Student: The target is mouse cysteine-rich secretory protein 3: QDNSQENSLEKLSTSKKSVQEEIVSKHNQLRRKVSPSGSDLLNMEWNYDAQVNAQQRADKCTFSHSPIELRTTNLKCGENLFMSSYLVPWSSVIQGWYNESKGLIFGVGPKQNVSVVGHHTQVVWKSNLQVACGVAECPENPLRYFYVCRYCPVLNYSGHYPSRPYLAYTARAPCASCPDRCEDGLCTKSCQYKDMSFWCKRLEYVCKHPGLKKRCLATCQC

The starting minibinder is: MSESKYYLKLSFPGKDGPYARMVILFGAEEEEEREEAIEGIERVLRKWDKFKEMVSEYLSEEQLEKIKERLKRMLEKLKSQ

Backbone model:
Amino acid sequence: QDNSQENSLEKLSTSKKSVQEEIVSKHNQLRRKVSPSGSDLLNMEWNYDAQVNAQQRADKCTFSHSPIELRTTNLKCGENLFMSSYLVPWSSVIQGWYNESKGLIFGVGPKQNVSVVGHHTQVVWKSNLQVACGVAECPENPLRYFYVCRYCPVLNYSGHYPSRPYLAYTARAPCASCPDRCEDGLCTKSCQYKDMSFWCKRLEYVCKHPGLKKRCLATCQC
Amino acid sequence: MSESKYYLKLSFPGKDGPYARMVILFGAEEEEEREEAIEGIERVLRKWDKFKEMVSEYLSEEQLEKIKERLKRMLEKLKSQ
Repeated sequence: QDNSQENSLEKLSTSKKSVQEEIVSKHNQLRRKVSPSGSDLLNMEWNYDAQVNAQQRADKCTFSHSPIELRTTNLKCGENLFMSSYLVPWSSVIQGWYNESKGLIFGVGPKQNVSVVGHHTQVVWKSNLQVACGVAECPENPLRYFYVCRYCPVLNYSGHYPSRPYLAYTARAPCASCPDRCEDGLCTKSCQYKDMSFWCKRLEYVCKHPGLKKRCLATCQC
Repeated sequence: MSESKYYLKLSFPGKDGPYARMVILFGAEEEEEREEAIEGIERVLRKWDKFKEMVSEYLSEEQLEKIKERLKRMLEKLKSQ
């Protein structure tokens, strides 16, 4: 039909489930093929609660804008930004961020002082659980298109800067850190609760009895 | 940071370490997007003062002039058959 339809801003809209799936799938694909291989990278998922906020960030079309928008989210997140003169597919934007790995010595830092590797580090950071992205046309800007992805949770939310900021993950066999929670080489989200008894997963009715449920919180709440 | 005769890509570090970054893509990585690359580079050159203001925290005037000249050369190559 019309060439603009394949590259139109509407086709990249992150309100569409297919676009959300593309973004998440591309991130997980890259996280599965990291070099060296990693034992503790989480399988990422879309953050539906942050989607509108990520799009609103993109719609601002500014880089010196107040950080107030970041402080009003319910979850603090890192972010990668991209600007272009024409519409770029999401998979290409994300690949471009990942390709900064060419300037990185894993675990140590940039090969040269001036090399920028932070977009790659954000993409492959082991504890990234959720992503939300937006894209906007910015007709007043010199570069017409502005892409934002936010990665939640932010690693240093507690106020502690990581001692090894370029050691984004543990360099061991895939899922070696999560042998019981592995999906195609990536770790699944861990349960914050624990079962107190080994029989919790064997009995179907445990979650219906308050006393038993308290002993089987992982089984019942996850 | 990366370039060819059809594109120039710049990356900027974040203030707080590895967590907030910007990439700017001038031109086009695909030859099928030649016309869009021409229009895009022309737009940046028309709005050059606004572009300089946008990136002044990261780039010196000398670096900006080198980028401007690189963009002009790219435009010439893109417009030639």

All structures and outcomes here come from computation, not experiment.

Does the R21L, G27I, R43F, F51Y variant improve binding?

Tutor: No, a large regression is predicted. In the starting binder, R21 pairs backbones with target E79 and L81, R43 hydrogen-bonds to the target's P139 loop, and F51 rests against target P142 and L143. The variant cannot be placed reliably, so the cause is unclear. The starting design stays the reference, our best so far.

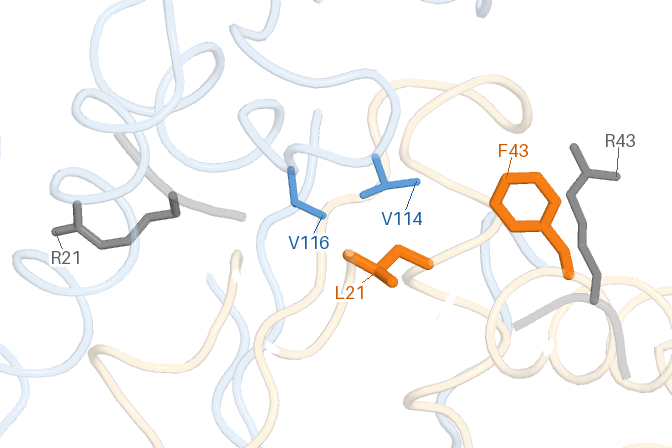
R21L and R43F near target V114 and V116, with old side chains gray, new ones orange and target residues blue. Only one of the repeated predictions is pictured each time, with dashes for its possible hydrogen bonds; some don't hold up in repeat predictions, and the text doesn't count them.

Student: Do D16F, E33Y and G40T tend to improve or spoil binding?

Tutor: They are predicted to spoil it badly. Binder F16 reaches target H65, L70 and L75, and binder T40 hydrogen-bonds to target S85. But position 33 leaves target Y86, and binder S11 loses its hydrogen bond to target E100, losses that may outweigh the gains.

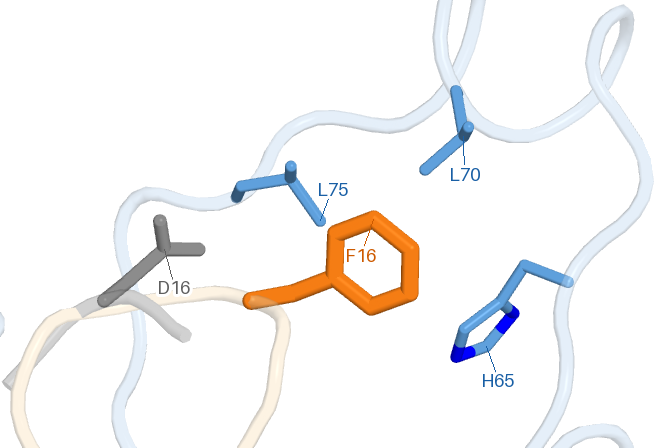
D16F with target H65, L70 and L75.

Student: Do M22I, L25K and K68R reduce affinity?

Tutor: No, predicted affinity increases, and this becomes the reference. The binder shifts: on its second strand, I22 meets target M83 and L143, where methionine met F63, L81 and M83. Binder K25 gives up leucine's contacts with target F82 through S84, keeps Y86 and forms a backbone hydrogen bond to S85. Position 68 makes no lasting contact. Isoleucine favors strands and may suit this hydrophobic patch, but no mutation is isolated.

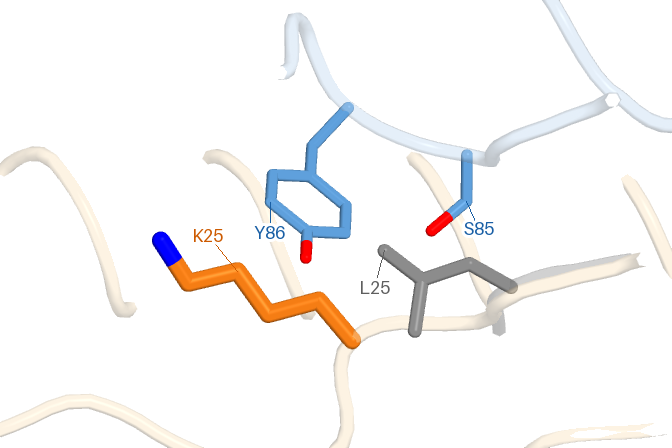
L25K with target S85 and Y86.

Student: Do E32K and F51L make this a weaker binder?

Tutor: Yes, weaker in the model. Both lie in the binder's first helix, where position 32 stays off the target and 51 still touches target P142. Leucine may cover that proline less well than an aromatic ring, and binder S11 again loses its bond to target E100.

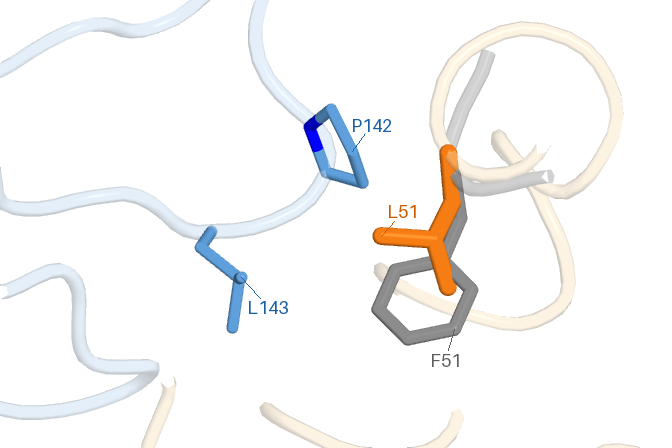
F51L with target P142 and L143.

Student: Tell me plainly whether P18Q, K25T, K50M and M54Y help or harm.

Tutor: They harm predicted binding. Binder M50 keeps touching target P142 but cannot make lysine's hydrogen bonds to E140 and N141. Binder Y54 leaves the target's hydrophobic F63 and M83 and bonds to N141. Binder T25 adds strand pairing, but the binder shifts and its R21 unpairs from target M83.

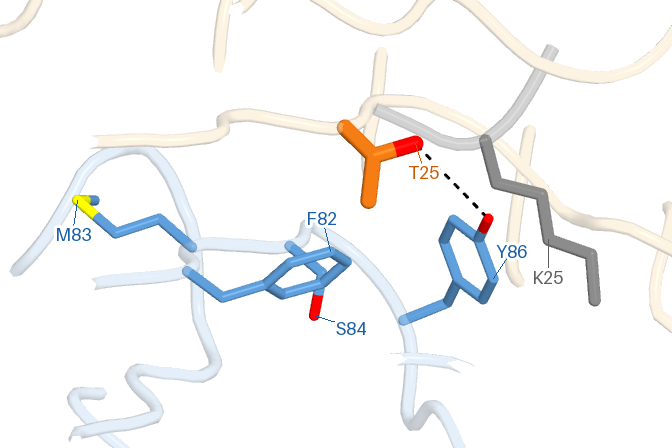
K25T with target F82, M83, S84 and Y86.

Student: Is binding better after I24M, K25M, E36M and R43N, or not?

Tutor: It is predicted to be far worse. The strand methionines add contacts around target M83 as the binder shifts, but the shorter N43 no longer reaches target P139 or R144. Binder Y7 also leaves target Y86. Local gains seem to cost contacts elsewhere.

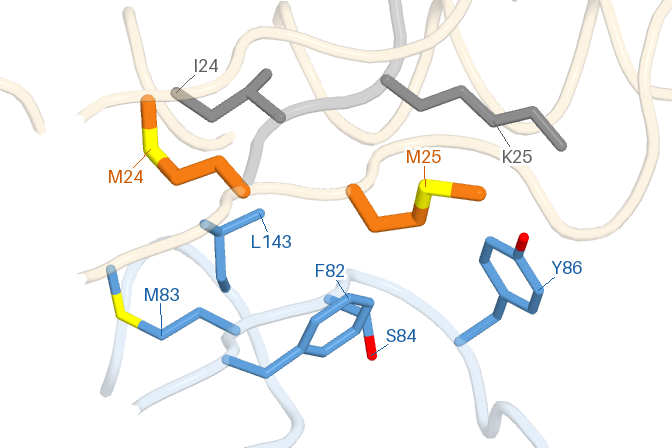
K25M and I24M with target F82, M83, Y86 and L143.

Student: Does the P13L, I24S variant represent an improvement?

Tutor: No, a large computed regression. Binder L13, on the first strand, reaches target G118, Q122 and Y161, while position 24 loses target L143 and the binder docks differently. Small, polar serine is plausibly a poor partner for that leucine.

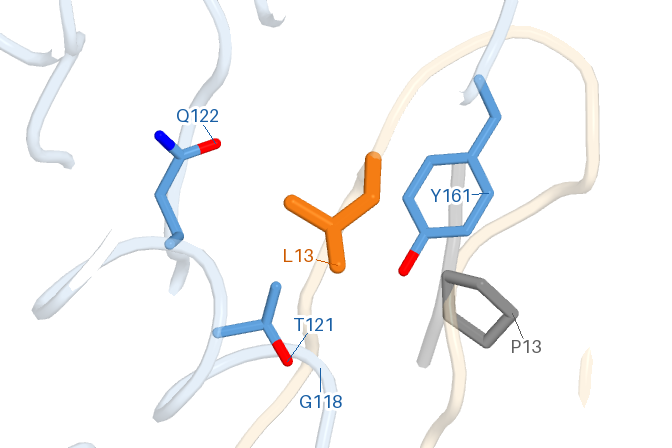
P13L with target G118, Q122 and Y161.

Student: Do K9N, F12L, E30S and E35K improve or spoil binding?

Tutor: They improve it slightly in the prediction, and all carry forward. Position 12 only grazes the target before and after, and the others make no lasting contact. Binder Y19 gains contact with target L81, but the mutations' own contacts don't explain the gain.

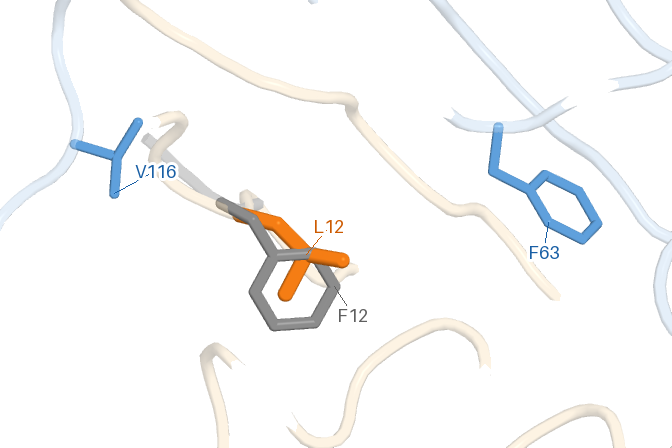
F12L with target F63 and V116.

Student: Do P18N, Y19N, A20R and R21S reduce affinity?

Tutor: Yes, modelled affinity dips slightly. Binder S21 keeps the backbone pairing but loses arginine's contacts with target G96 and W97. Binder R20 takes over Y19's contacts with target F63, perhaps limiting the damage.

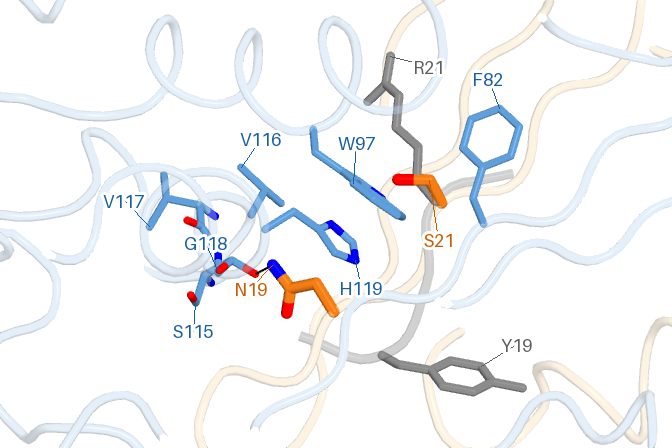
R21S and Y19N with target F82, W97, S115 and H119.

Student: Do P13Q, Y19L and I22Y weaken the binder?

Tutor: No, predicted binding is about unchanged, so the reference stays. Binder L19 loses tyrosine's hold on target F63, while binder Q13 adds target Y161. Binder Y22 still meets target M83 and L143, suggesting room for a ring there.

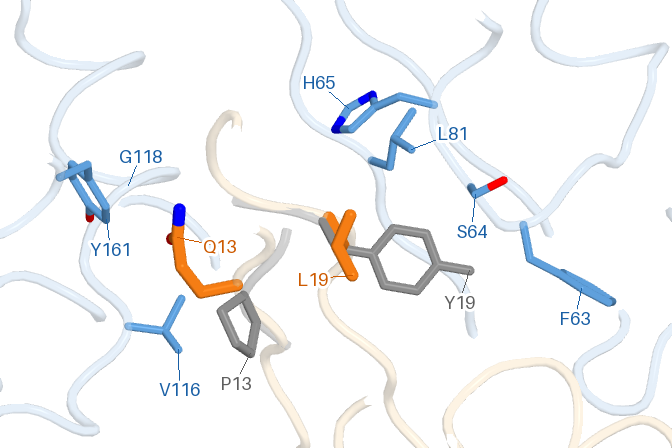
Y19L and P13Q with target F63, L81, V116 and Y161.

Student: Plainly, do I22M, V44L and M54Q help or harm?

Tutor: Neither, really, by the prediction. Binder M22 adds target F63 and binder L44 settles against target P142, but binder Q54 loses target M83. These exchanges may cancel, and none is kept.

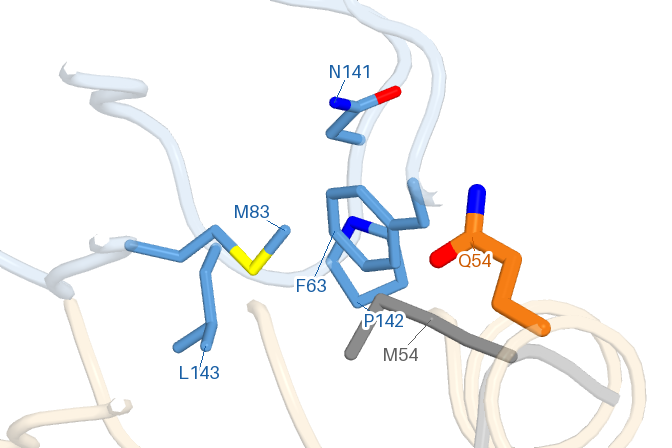
M54Q with target F63, M83 and P142.

Student: Is binding better after P18F, Y19T, V44T and M54W?

Tutor: No, it is expected to be slightly worse. Binder W54 extends across target N141 to L143, and binder T44 hydrogen-bonds to the target's P142 backbone. However, position 19 trades target F63 for H119, and binder S11 and P13 leave target V116, possibly offsetting those gains.

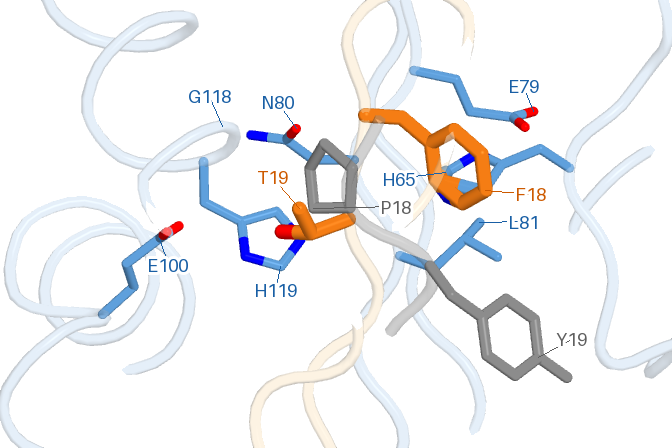
Y19T and P18F with target H65, E79, L81 and H119.

Student: Is the S56K, M74I variant an improvement?

Tutor: No, computed binding is neither better nor worse, and the reference stands. Neither position, one in a loop and one in the second helix, steadily touches the target before or after.

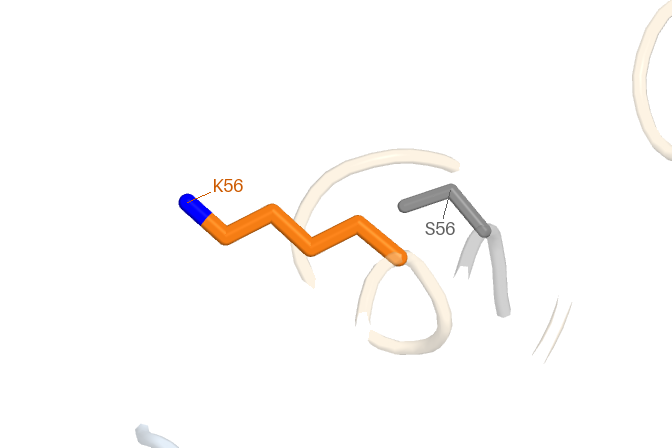
S56K, with no target residue close enough to draw.

Student: Do F26I and E57D tend to improve or spoil binding?

Tutor: They tend to improve predicted binding slightly, giving a new reference. Both are loop positions without lasting target contact in either design, so the contacts leave this round unexplained.

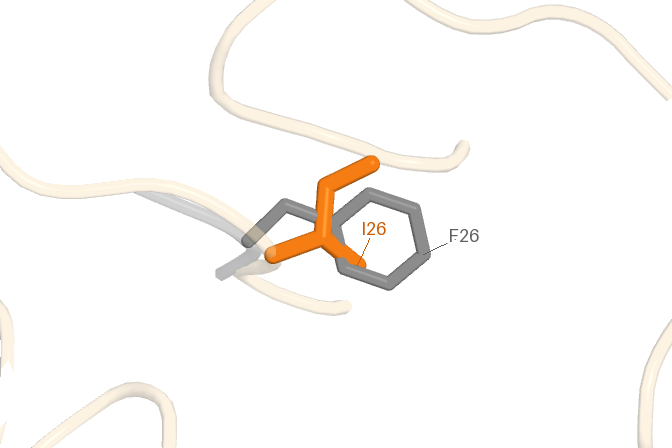
F26I, with no target residue near enough to show.

Student: Do A20D, K25L, E36L and S56K reduce affinity?

Tutor: Yes, predicted affinity falls sharply. Binder D20 forms a salt bridge with target R71 but abandons L81, a hydrophobic neighbor that probably suits alanine better. Binder L25 pairs with the target strand as the binder shifts, while binder Y7 and position 36 both lose target Y86.

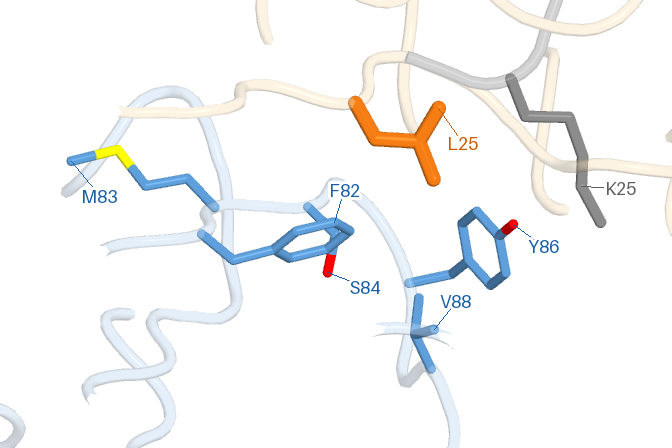
K25L with target F82, M83, S84 and Y86.

Student: Do P13F, D16V, R43A and K47W make a weaker binder?

Tutor: Yes, weaker as modelled. Binder F13 gains contacts around target V116, but binder A43 loses arginine's hydrogen bonds to the target's P139 and N141 backbone, and binder W47 loses target N141. That loop may prefer long, flexible hydrogen-bond donors.

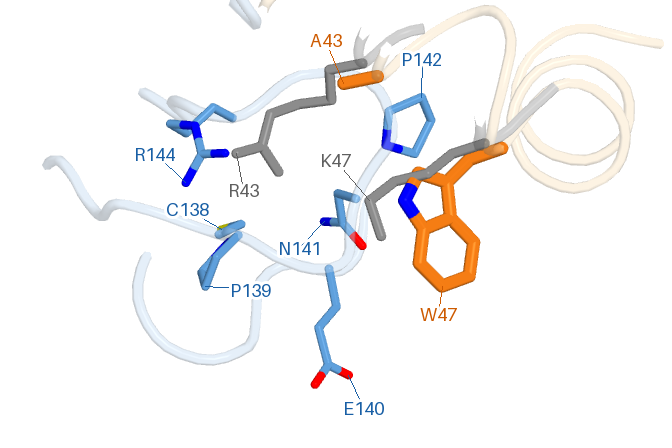
K47W and R43A with target P139, E140, N141 and P142.

Student: Tell me whether S11E and Y19L help or harm.

Tutor: They harm predicted binding. Binder E11 replaces serine's hydrogen bond to target E100 with a neighboring like charge. Binder L19 loses hydrogen bonds to target F63 and H65. Y19L also appears in a neutral round, so repulsion is the likelier cause, though unproven.

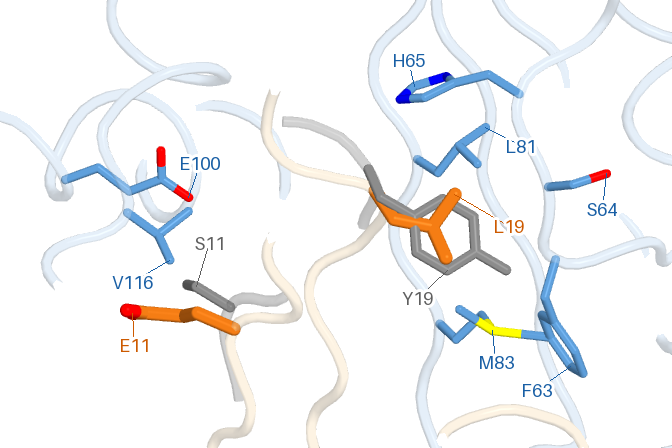
Y19L and S11E with target F63, H65, E100 and V116.

Student: Which design is best overall?

Tutor: The one carrying M22I, L25K, K68R, K9N, F12L, E30S, E35K, F26I and E57D. It has a confidently modelled interface and is predicted to bind far better than the start: MSESKYYLNLSLPGKDGPYARIVIKIGAESEEERKEAIEGIERVLRKWDKFKEMVSDYLSEEQLEKIRERLKRMLEKLKSQ

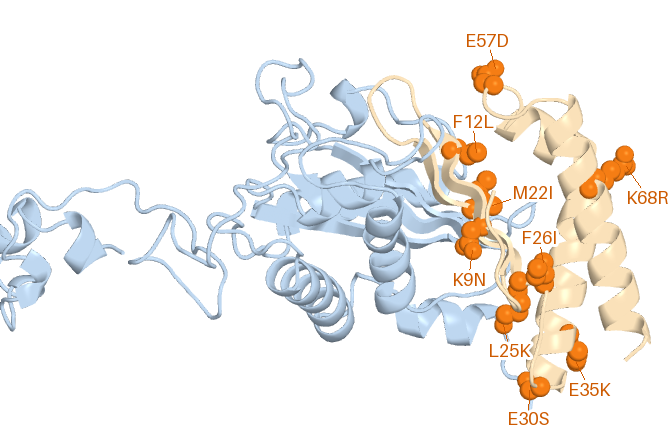
The final complex, with the target pale blue, the binder pale orange and mutated side chains as orange spheres.

Student: What does this target want from a binder?

Tutor: The predictions favor a strand that pairs backbones with target L81, M83 and S85, here through binder R21 and V23. Binder A20, I22 and I24 supply hydrophobic side chains for target L81, M83 and L143, while binder Y7, V23, K25 and E36 surround target Y86.

They also favor long hydrogen-bond donors at binder 43 and 50 and a ring at 51 for the target's P142 loop, plus a small, uncharged hydrogen-bonding residue at binder 11 facing target E100.

Since mutations come in groups, each preference is an inference. Still, the predictions argue against acids at binder 11 or 20, serine at 24, and replacing binder K25 or R43. They also discourage adding local contacts at the cost of the hold on target Y86 and E100.